# Reshaping a nanobody against a bacterial RelE/ParE family toxin

The target, a type II toxin-antitoxin system RelE/ParE family toxin: MSYSLRIKGSAVKALRRIPKTDRVRLIEAIDRLAAEPAAGGVLKGEFQGLRRLRVGSYRIIYEVDQGELTILVVRIGHRKDVYR

The starting nanobody: QVQLQESGGGLVQAGGSLRLSCAASERTLGDYDVGWFRQGPGKEREFAAAISSIRDRTYYADSVKGRFTISRDNDKNTVYLQMNSLKPDDTAVYYCAADPDYRNGGYDSEGRYDYWGQGTQVTVSS

Backbone model:
Amino acid sequence: MSYSLRIKGSAVKALRRIPKTDRVRLIEAIDRLAAEPAAGGVLKGEFQGLRRLRVGSYRIIYEVDQGELTILVVRIGHRKDVYR
Amino acid sequence: QVQLQESGGGLVQAGGSLRLSCAASERTLGDYDVGWFRQGPGKEREFAAAISSIRDRTYYADSVKGRFTISRDNDKNTVYLQMNSLKPDDTAVYYCAADPDYRNGGYDSEGRYDYWGQGTQVTVSS
Repeated sequence: MSYSLRIKGSAVKALRRIPKTDRVRLIEAIDRLAAEPAAGGVLKGEFQGLRRLRVGSYRIIYEVDQGELTILVVRIGHRKDVYR
Repeated sequence: QVQLQESGGGLVQAGGSLRLSCAASERTLGDYDVGWFRQGPGKEREFAAAISSIRDRTYYADSVKGRFTISRDNDKNTVYLQMNSLKPDDTAVYYCAADPDYRNGGYDSEGRYDYWGQGTQVTVSS
């Protein structure tokens, strides 16, 4: 069963500023989340309810809504910046 | 708040072509999913075409597929709707609309778009 994808505008903006080769890999990883929503690890604390997918030095922070079958990507960034 | 401005409308004979433009006042349109909608005389507003903020994917209503081409020029911060082989039924006010979020579906849903232009009239005479 395939999930629909939504990427928040702030994450879209971040993605567009990432160099092309890394951006392509990030987009491919996001597309795979539709088939594997649990691919990213569960986050704790103030990020509770969210998951993190690693793509090289970058991280994709997202949420899975099982009721609506929707993946919402809320942040994309370098591992050093994305949790700030 | 993003303000959208359409231009390029006008009067054209059937079989002719027009290119519509959609520009944003304050933000880069390249960050937005952009759609074109149209409302003909006595009709409800309907979807015509859309282009995604990522991957340059394009979507078209069946009634315009093969005749209309949506494209994006990031250098000019503009989205275009090239309309070829125009028919009298294409007569409408054309609106551009923008959504800051990327979604992999629902491009024809007016409710997903946050920002709308005022529209530009296209009239196709027989």

The site spanned a target strand (Ser4 to Ile7), the loop residue Lys8, and helical residues from Gly9 to Arg16, plus Ile27 and Asp31. Nanobody numbering here is sequential along the chain. All structures and effects on binding came from computational prediction, not measurement.

In CDR1, binder Gly30 and Asp31 engaged target Arg16. In CDR2, Ile54 lay against target Leu15 and Ile27, and Arg55 formed a salt bridge with target Asp31. CDR3 residues 101 to 104 ran along the target strand. Each mutant carried binder substitutions and was compared with the parent, the best design up to that point.

## Ser53Arg + Arg103Lys + Asn104Ser

These substitutions were predicted to make the binder far less potent than the parent, leaving no reliable pose. Asn104 had hydrogen-bonded to the backbone of target Leu5, which a shorter serine might not reach. Arginine also put positive charge near target Arg16, while Lys103 kept the existing charge beside target Arg6. The starting design remained the parent.

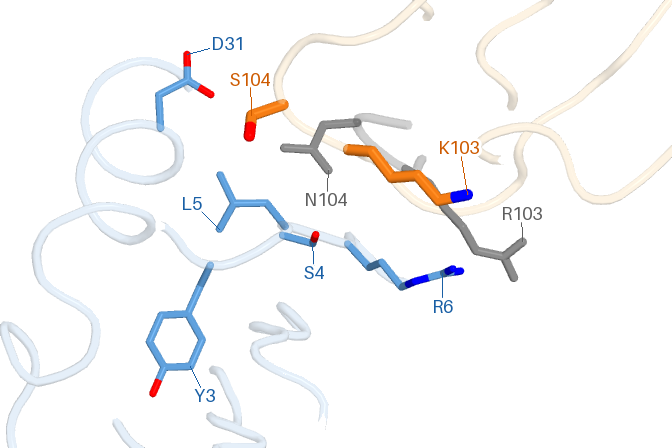
Asn104Ser and Arg103Lys near target Ser4, Leu5 and Arg6, with old side chains gray, new ones orange and target residues blue. Throughout, dashed lines are the polar contacts of just the one model drawn; a bond that most other predictions lack is treated as absent in the text.

## Arg27Val + Arg55Tyr + Tyr102His

This mutant formed a stronger predicted interaction than the parent. Tyr55 traded the salt bridge to target Asp31 for a hydrogen bond and packed against both that residue and Ile27, plausibly suiting a partly greasy, partly polar patch. His102 preserved the backbone pairing with target Ile7, and binder position 27 made no lasting contact before or after. Binder Ile54 exchanged its contact with target Ile27 for one with Arg16. All three substitutions were carried forward.

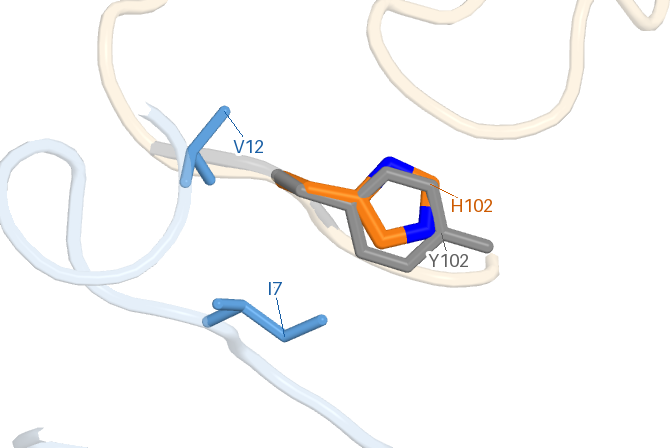
Tyr102His beside target Ile7 and Val12.

## His102Tyr + Gly105Arg + Asp108Tyr

With these substitutions, the modelled interaction was favoured over the parent's. The restored Tyr102 reached target Leu5 as well as Ile7, and Arg105 added contact with target Ser4, while Tyr108 stayed clear of the interface. Binder Asp101 gained a salt bridge to target Lys8, and Ile54 returned from Arg16 to Ile27. Fuller coverage of the strand may explain the gain. This mutant became the parent.

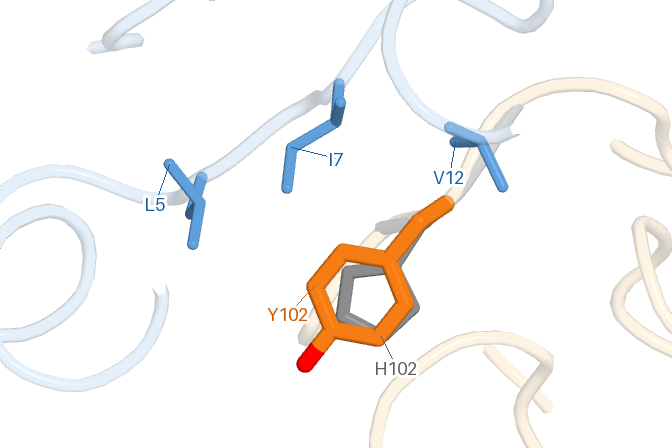
His102Tyr among target Leu5, Ile7 and Val12.

## Ser53Phe + Tyr55Phe + Arg103Phe

Given these phenylalanines, the model expected greatly diminished binding and found no dependable arrangement. Phe55 lacked the hydroxyl for bonding to target Asp31, and Phe53 may have crowded target Val12 and Arg16, which serine had only grazed. Removing the positive charge beside target Arg6 did not rescue the combination, and the parent stayed.

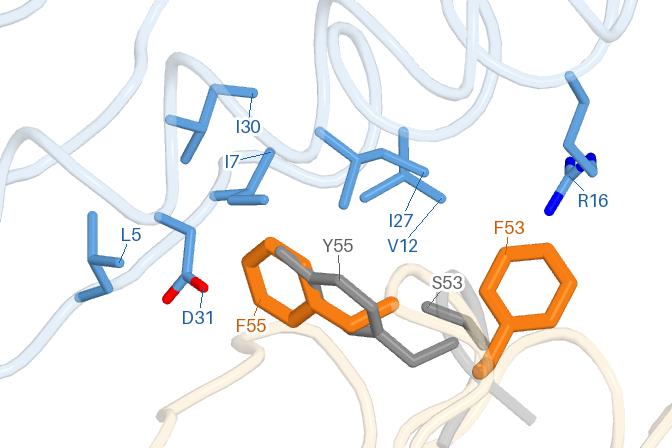
Tyr55Phe and Ser53Phe with target Val12, Arg16, Ile27 and Asp31.

## Tyr55Phe + Pro100Ile + Tyr102Met

By the model's reckoning, this mutant was a much weaker binder than the parent, without a settled pose. The hydroxyl facing target Asp31 was again missing, as was the ring against target Leu5 and Ile7. Pro100 had only brushed target Gly9 and Val12, but may have stiffened CDR3. Nothing was kept.

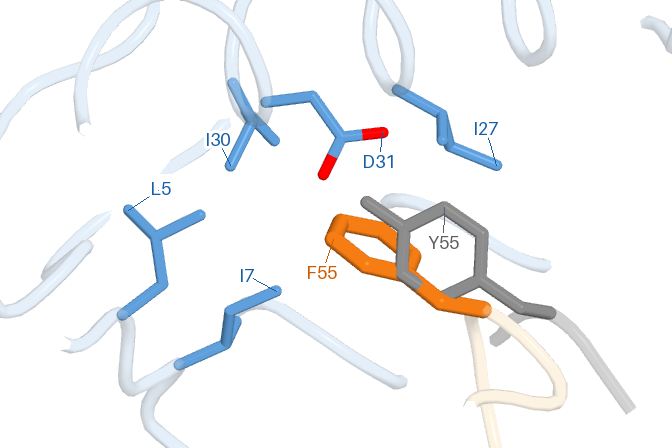
Tyr55Phe near target Leu5, Ile27 and Asp31.

## Thr28Phe + Ile54Pro + Arg105Asn

These substitutions were predicted to lower potency and were dropped. Ile54 had filled a hydrophobic patch of target Ile7, Val12, Leu15 and Ile27; proline lost both isoleucines and touched Arg16 instead. Asn105 scarcely reached target Ser4, and position 28 stayed out of contact. A new hydrogen bond from binder Ser53 to target Arg16 came with loss of the Asp101 salt bridge to Lys8.

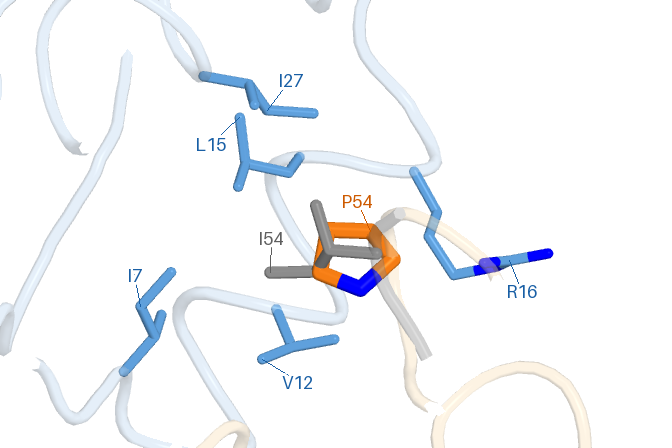
Ile54Pro against target Ile7, Val12, Leu15, Arg16 and Ile27.

## Ile54Phe + Arg103Met + Arg105Asn

Carrying these substitutions, the binder had a far weaker predicted interaction and no trustworthy pose. Phenylalanine may have been too bulky for the patch Ile54 occupied, though the arginines against target Arg6 and Ser4 were removed too. The parent stood.

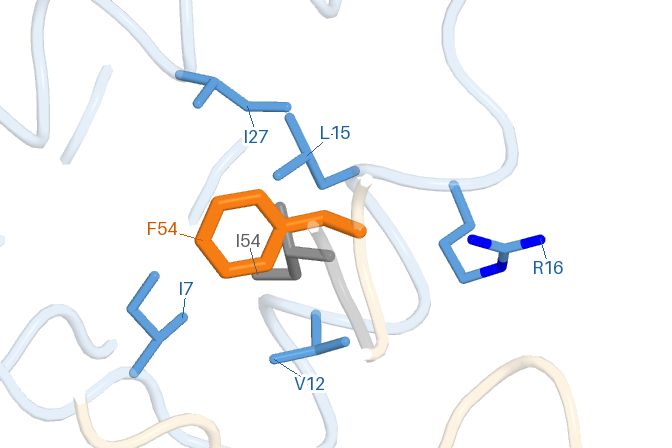
Ile54Phe facing target Ile7, Val12, Leu15 and Ile27.

## Tyr55His + Tyr102Arg + Arg105Gln

Interaction was strongly disfavoured in the prediction, which could not place this mutant with confidence. Arg102 put charge where a ring had covered hydrophobic target Leu5 and Ile7. His55 might have fallen short of target Asp31, and Gln105 shortened the side chain at Ser4. The parent was retained.

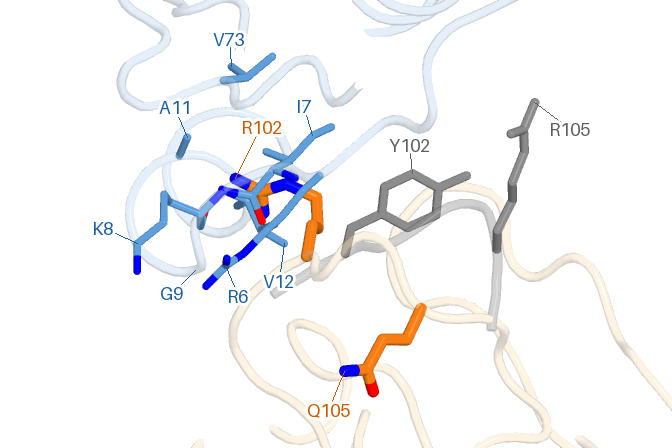
Tyr102Arg and Arg105Gln, laid onto the parent's pose, with target Arg6, Ile7, Lys8 and Val12.

## Asp31Ser + Asp101Tyr + Tyr102Ala

The model expected sharply reduced binding and gave no credible pose. Binder Asp31 had formed a salt bridge with target Arg16, and Asp101 with Arg6 and Lys8. Losing both acids probably spoiled the charge match, while Ala102 offered little to cover target Leu5 and Ile7. The mutant was discarded.

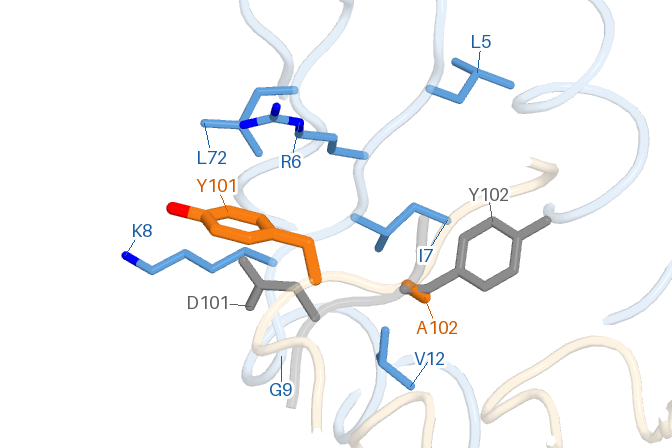
Asp101Tyr and Tyr102Ala along target Leu5, Arg6, Ile7 and Lys8.

## Tyr55Arg + Asp56Gly + Arg105Asn

The model judged this mutant a weaker binder, so the parent stayed. Arg55 restored the salt bridge to target Asp31 but lacked tyrosine's packing on Ile27, suggesting that charge alone served this patch less well. Asn105 also loosened contact with target Ser4, and position 56 made no persistent contact either way.

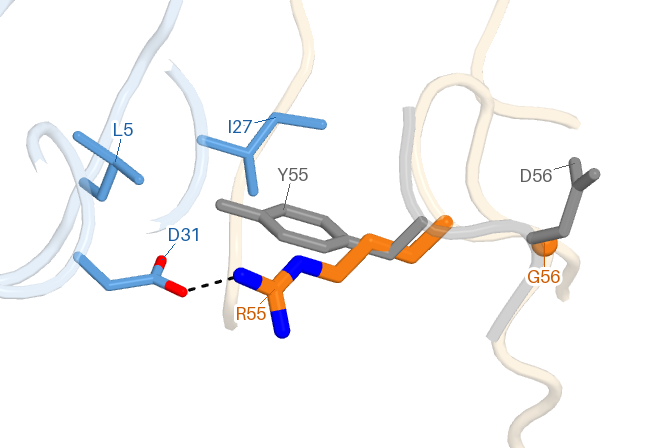
Tyr55Arg and Asp56Gly near target Leu5, Ile27 and Asp31.

## Tyr55Gly + Arg103Ser + Asn104Trp

These substitutions left the binder far less potent in the prediction, with its placement uncertain. Glycine removed the side chain serving target Ile27 and Asp31, tryptophan replaced a compact amide at Leu5, and serine offered less surface to Arg6. Any of these could have contributed, and none was kept.

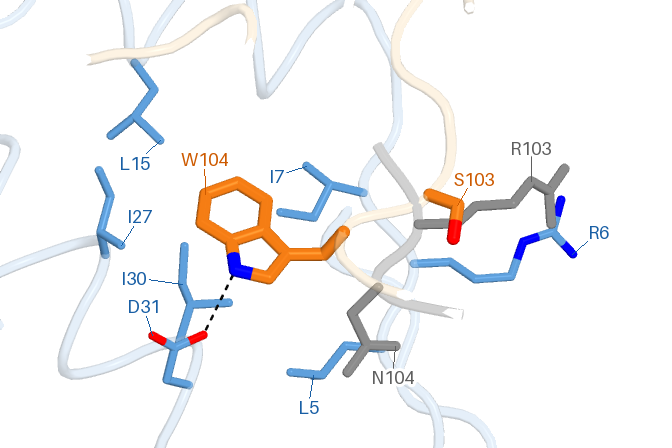
Asn104Trp and Arg103Ser with target Leu5, Arg6 and Ile7.

## Thr28Ser + Gly30Ala + Ile54Ala

This mutant's computed interaction was much weaker than the parent's. Ala54 only skimmed target Ile7, Leu15 and Ile27, apparently leaving the patch underfilled. Ala30 lost glycine's backbone hydrogen bond to target Arg16, and binder Asp101 lost its salt bridge to Lys8. Position 28 remained uninvolved, and the parent stood.

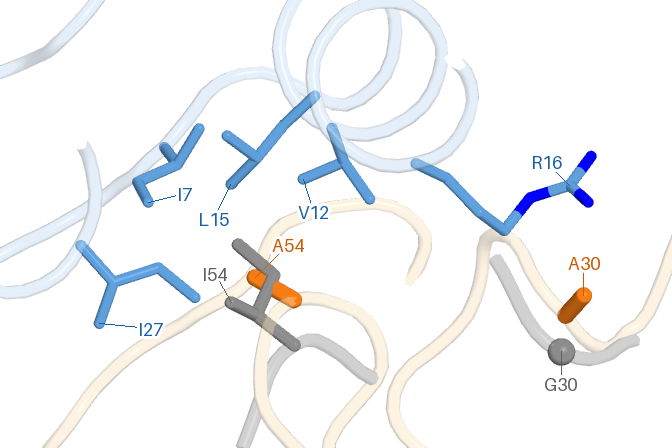
Ile54Ala and Gly30Ala with target Ile7, Leu15, Arg16 and Ile27.

## Ser53Gly + Ile54Val + Arg105Lys

With these substitutions, predicted interaction was disfavoured, and the parent stayed. Val54, one carbon smaller, held target Val12 and Ile27 but lost Ile7 and Leu15. That seemed the likeliest cost, since Lys105 kept contact with target Ser4 and Gly53 gained a backbone hydrogen bond to Arg16.

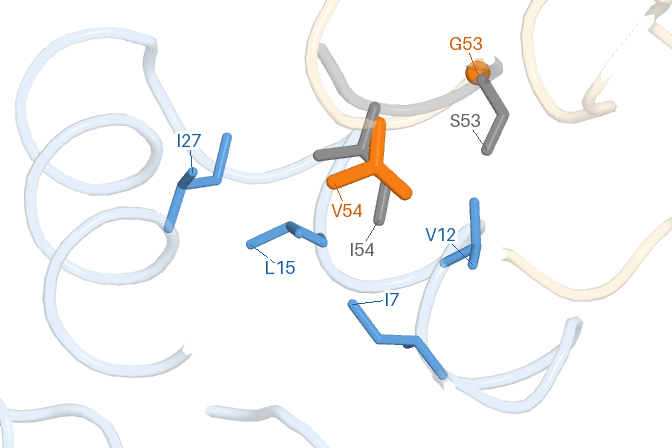
Ile54Val and Ser53Gly near target Ile7, Val12, Leu15 and Ile27.

## Asp101Gln + Arg103Trp + Arg105Gln

The model expected greatly diminished binding, and the mutant was dropped. Neutral Gln101 hydrogen-bonded to target Arg6 but gave up the salt bridges to Arg6 and Lys8 and the bond to the Gly9 backbone. Trp103 and Gln105 still lay against target Arg6 and Ser4, which pointed toward the missing acid without isolating it.

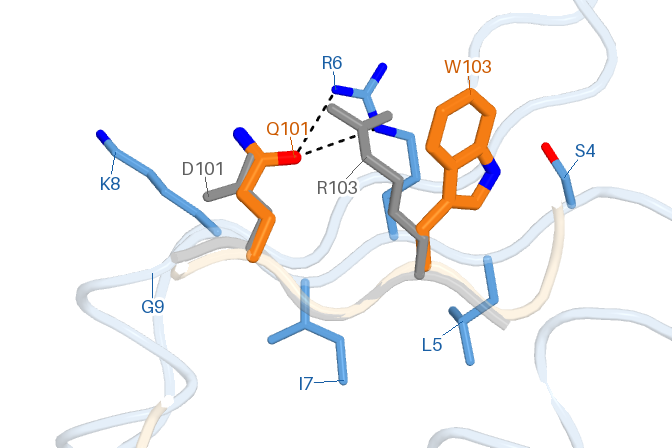
Asp101Gln and Arg103Trp beside target Arg6, Lys8 and Gly9.

## Tyr55Arg + Tyr102Asp + Asn104Ser

By the model's estimate, this was a far weaker binder, lacking a reliable pose. Earlier designs had docked with Arg55, so suspicion fell on CDR3: Asp102 brought charge to hydrophobic target Leu5 and Ile7, and Ser104 removed the amide facing the Leu5 backbone. The parent was kept.

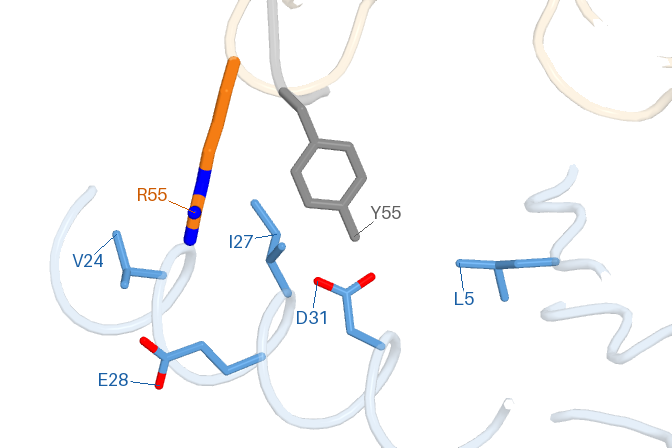
Tyr55Arg, laid onto the parent's pose, near target Ile27, Glu28 and Asp31.

## Tyr55Asn + Arg103Trp + Arg105Tyr

These substitutions were predicted to cut potency severely, and no convincing pose emerged. Asparagine was probably too short to span target Ile27 and Asp31. Trp103 had been accommodated against target Arg6 before, though in another poorly rated mutant, and the effect of Tyr105 near Ser4 was unclear. The parent remained.

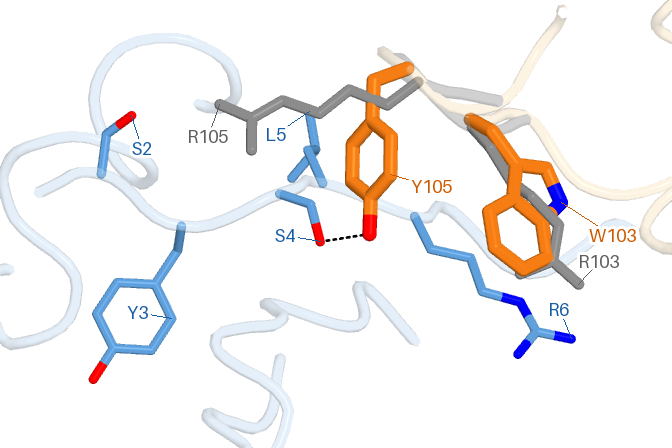
Arg105Tyr and Arg103Trp along target Tyr3, Ser4, Leu5 and Arg6.

## The best design and what this target wants

The best design came from the third mutant: QVQLQESGGGLVQAGGSLRLSCAASEVTLGDYDVGWFRQGPGKEREFAAAISSIYDRTYYADSVKGRFTISRDNDKNTVYLQMNSLKPDDTAVYYCAADPDYRNRGYYSEGRYDYWGQGTQVTVSS

It differed from the start by Arg27Val + Arg55Tyr + Gly105Arg + Asp108Tyr, with far better predicted binding and a confidently modelled interface.

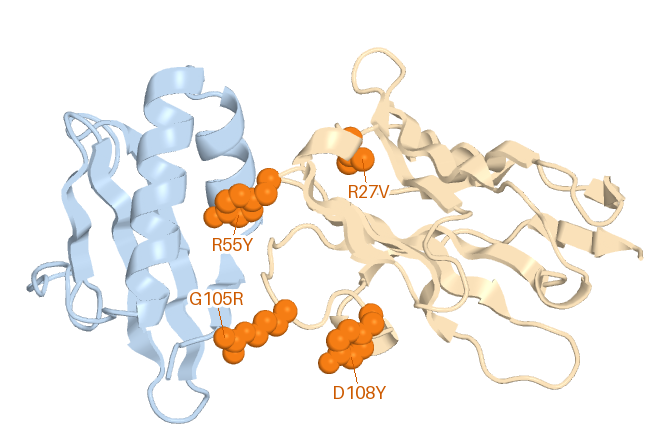
The final complex, target pale blue and binder pale orange, with side chains that differ from the start as orange spheres.

Because substitutions always came in groups, preferences at single positions were inferences. The predictions favoured acids at binder positions 31 and 101, facing target Arg16 and the Arg6/Lys8 pair, and glycine at 30. In CDR2, they favoured isoleucine at 54 to fill the patch of target Ile7, Val12, Leu15 and Ile27, and tyrosine at 55 to cover Ile27 while bonding to target Asp31.

Along the target strand, they favoured backbone pairing through binder positions 102 and 104, with a ring at 102, asparagine at 104, and a long side chain such as arginine at 105 to reach Ser4. Every mutant replacing binder Arg103 fared far worse, which its like charge beside target Arg6 did not explain. The predictions argued against bulk at 53, resizing 54, removing the tyrosine hydroxyl at 55, placing charge at 102, and neutralising the acids that face this basic surface.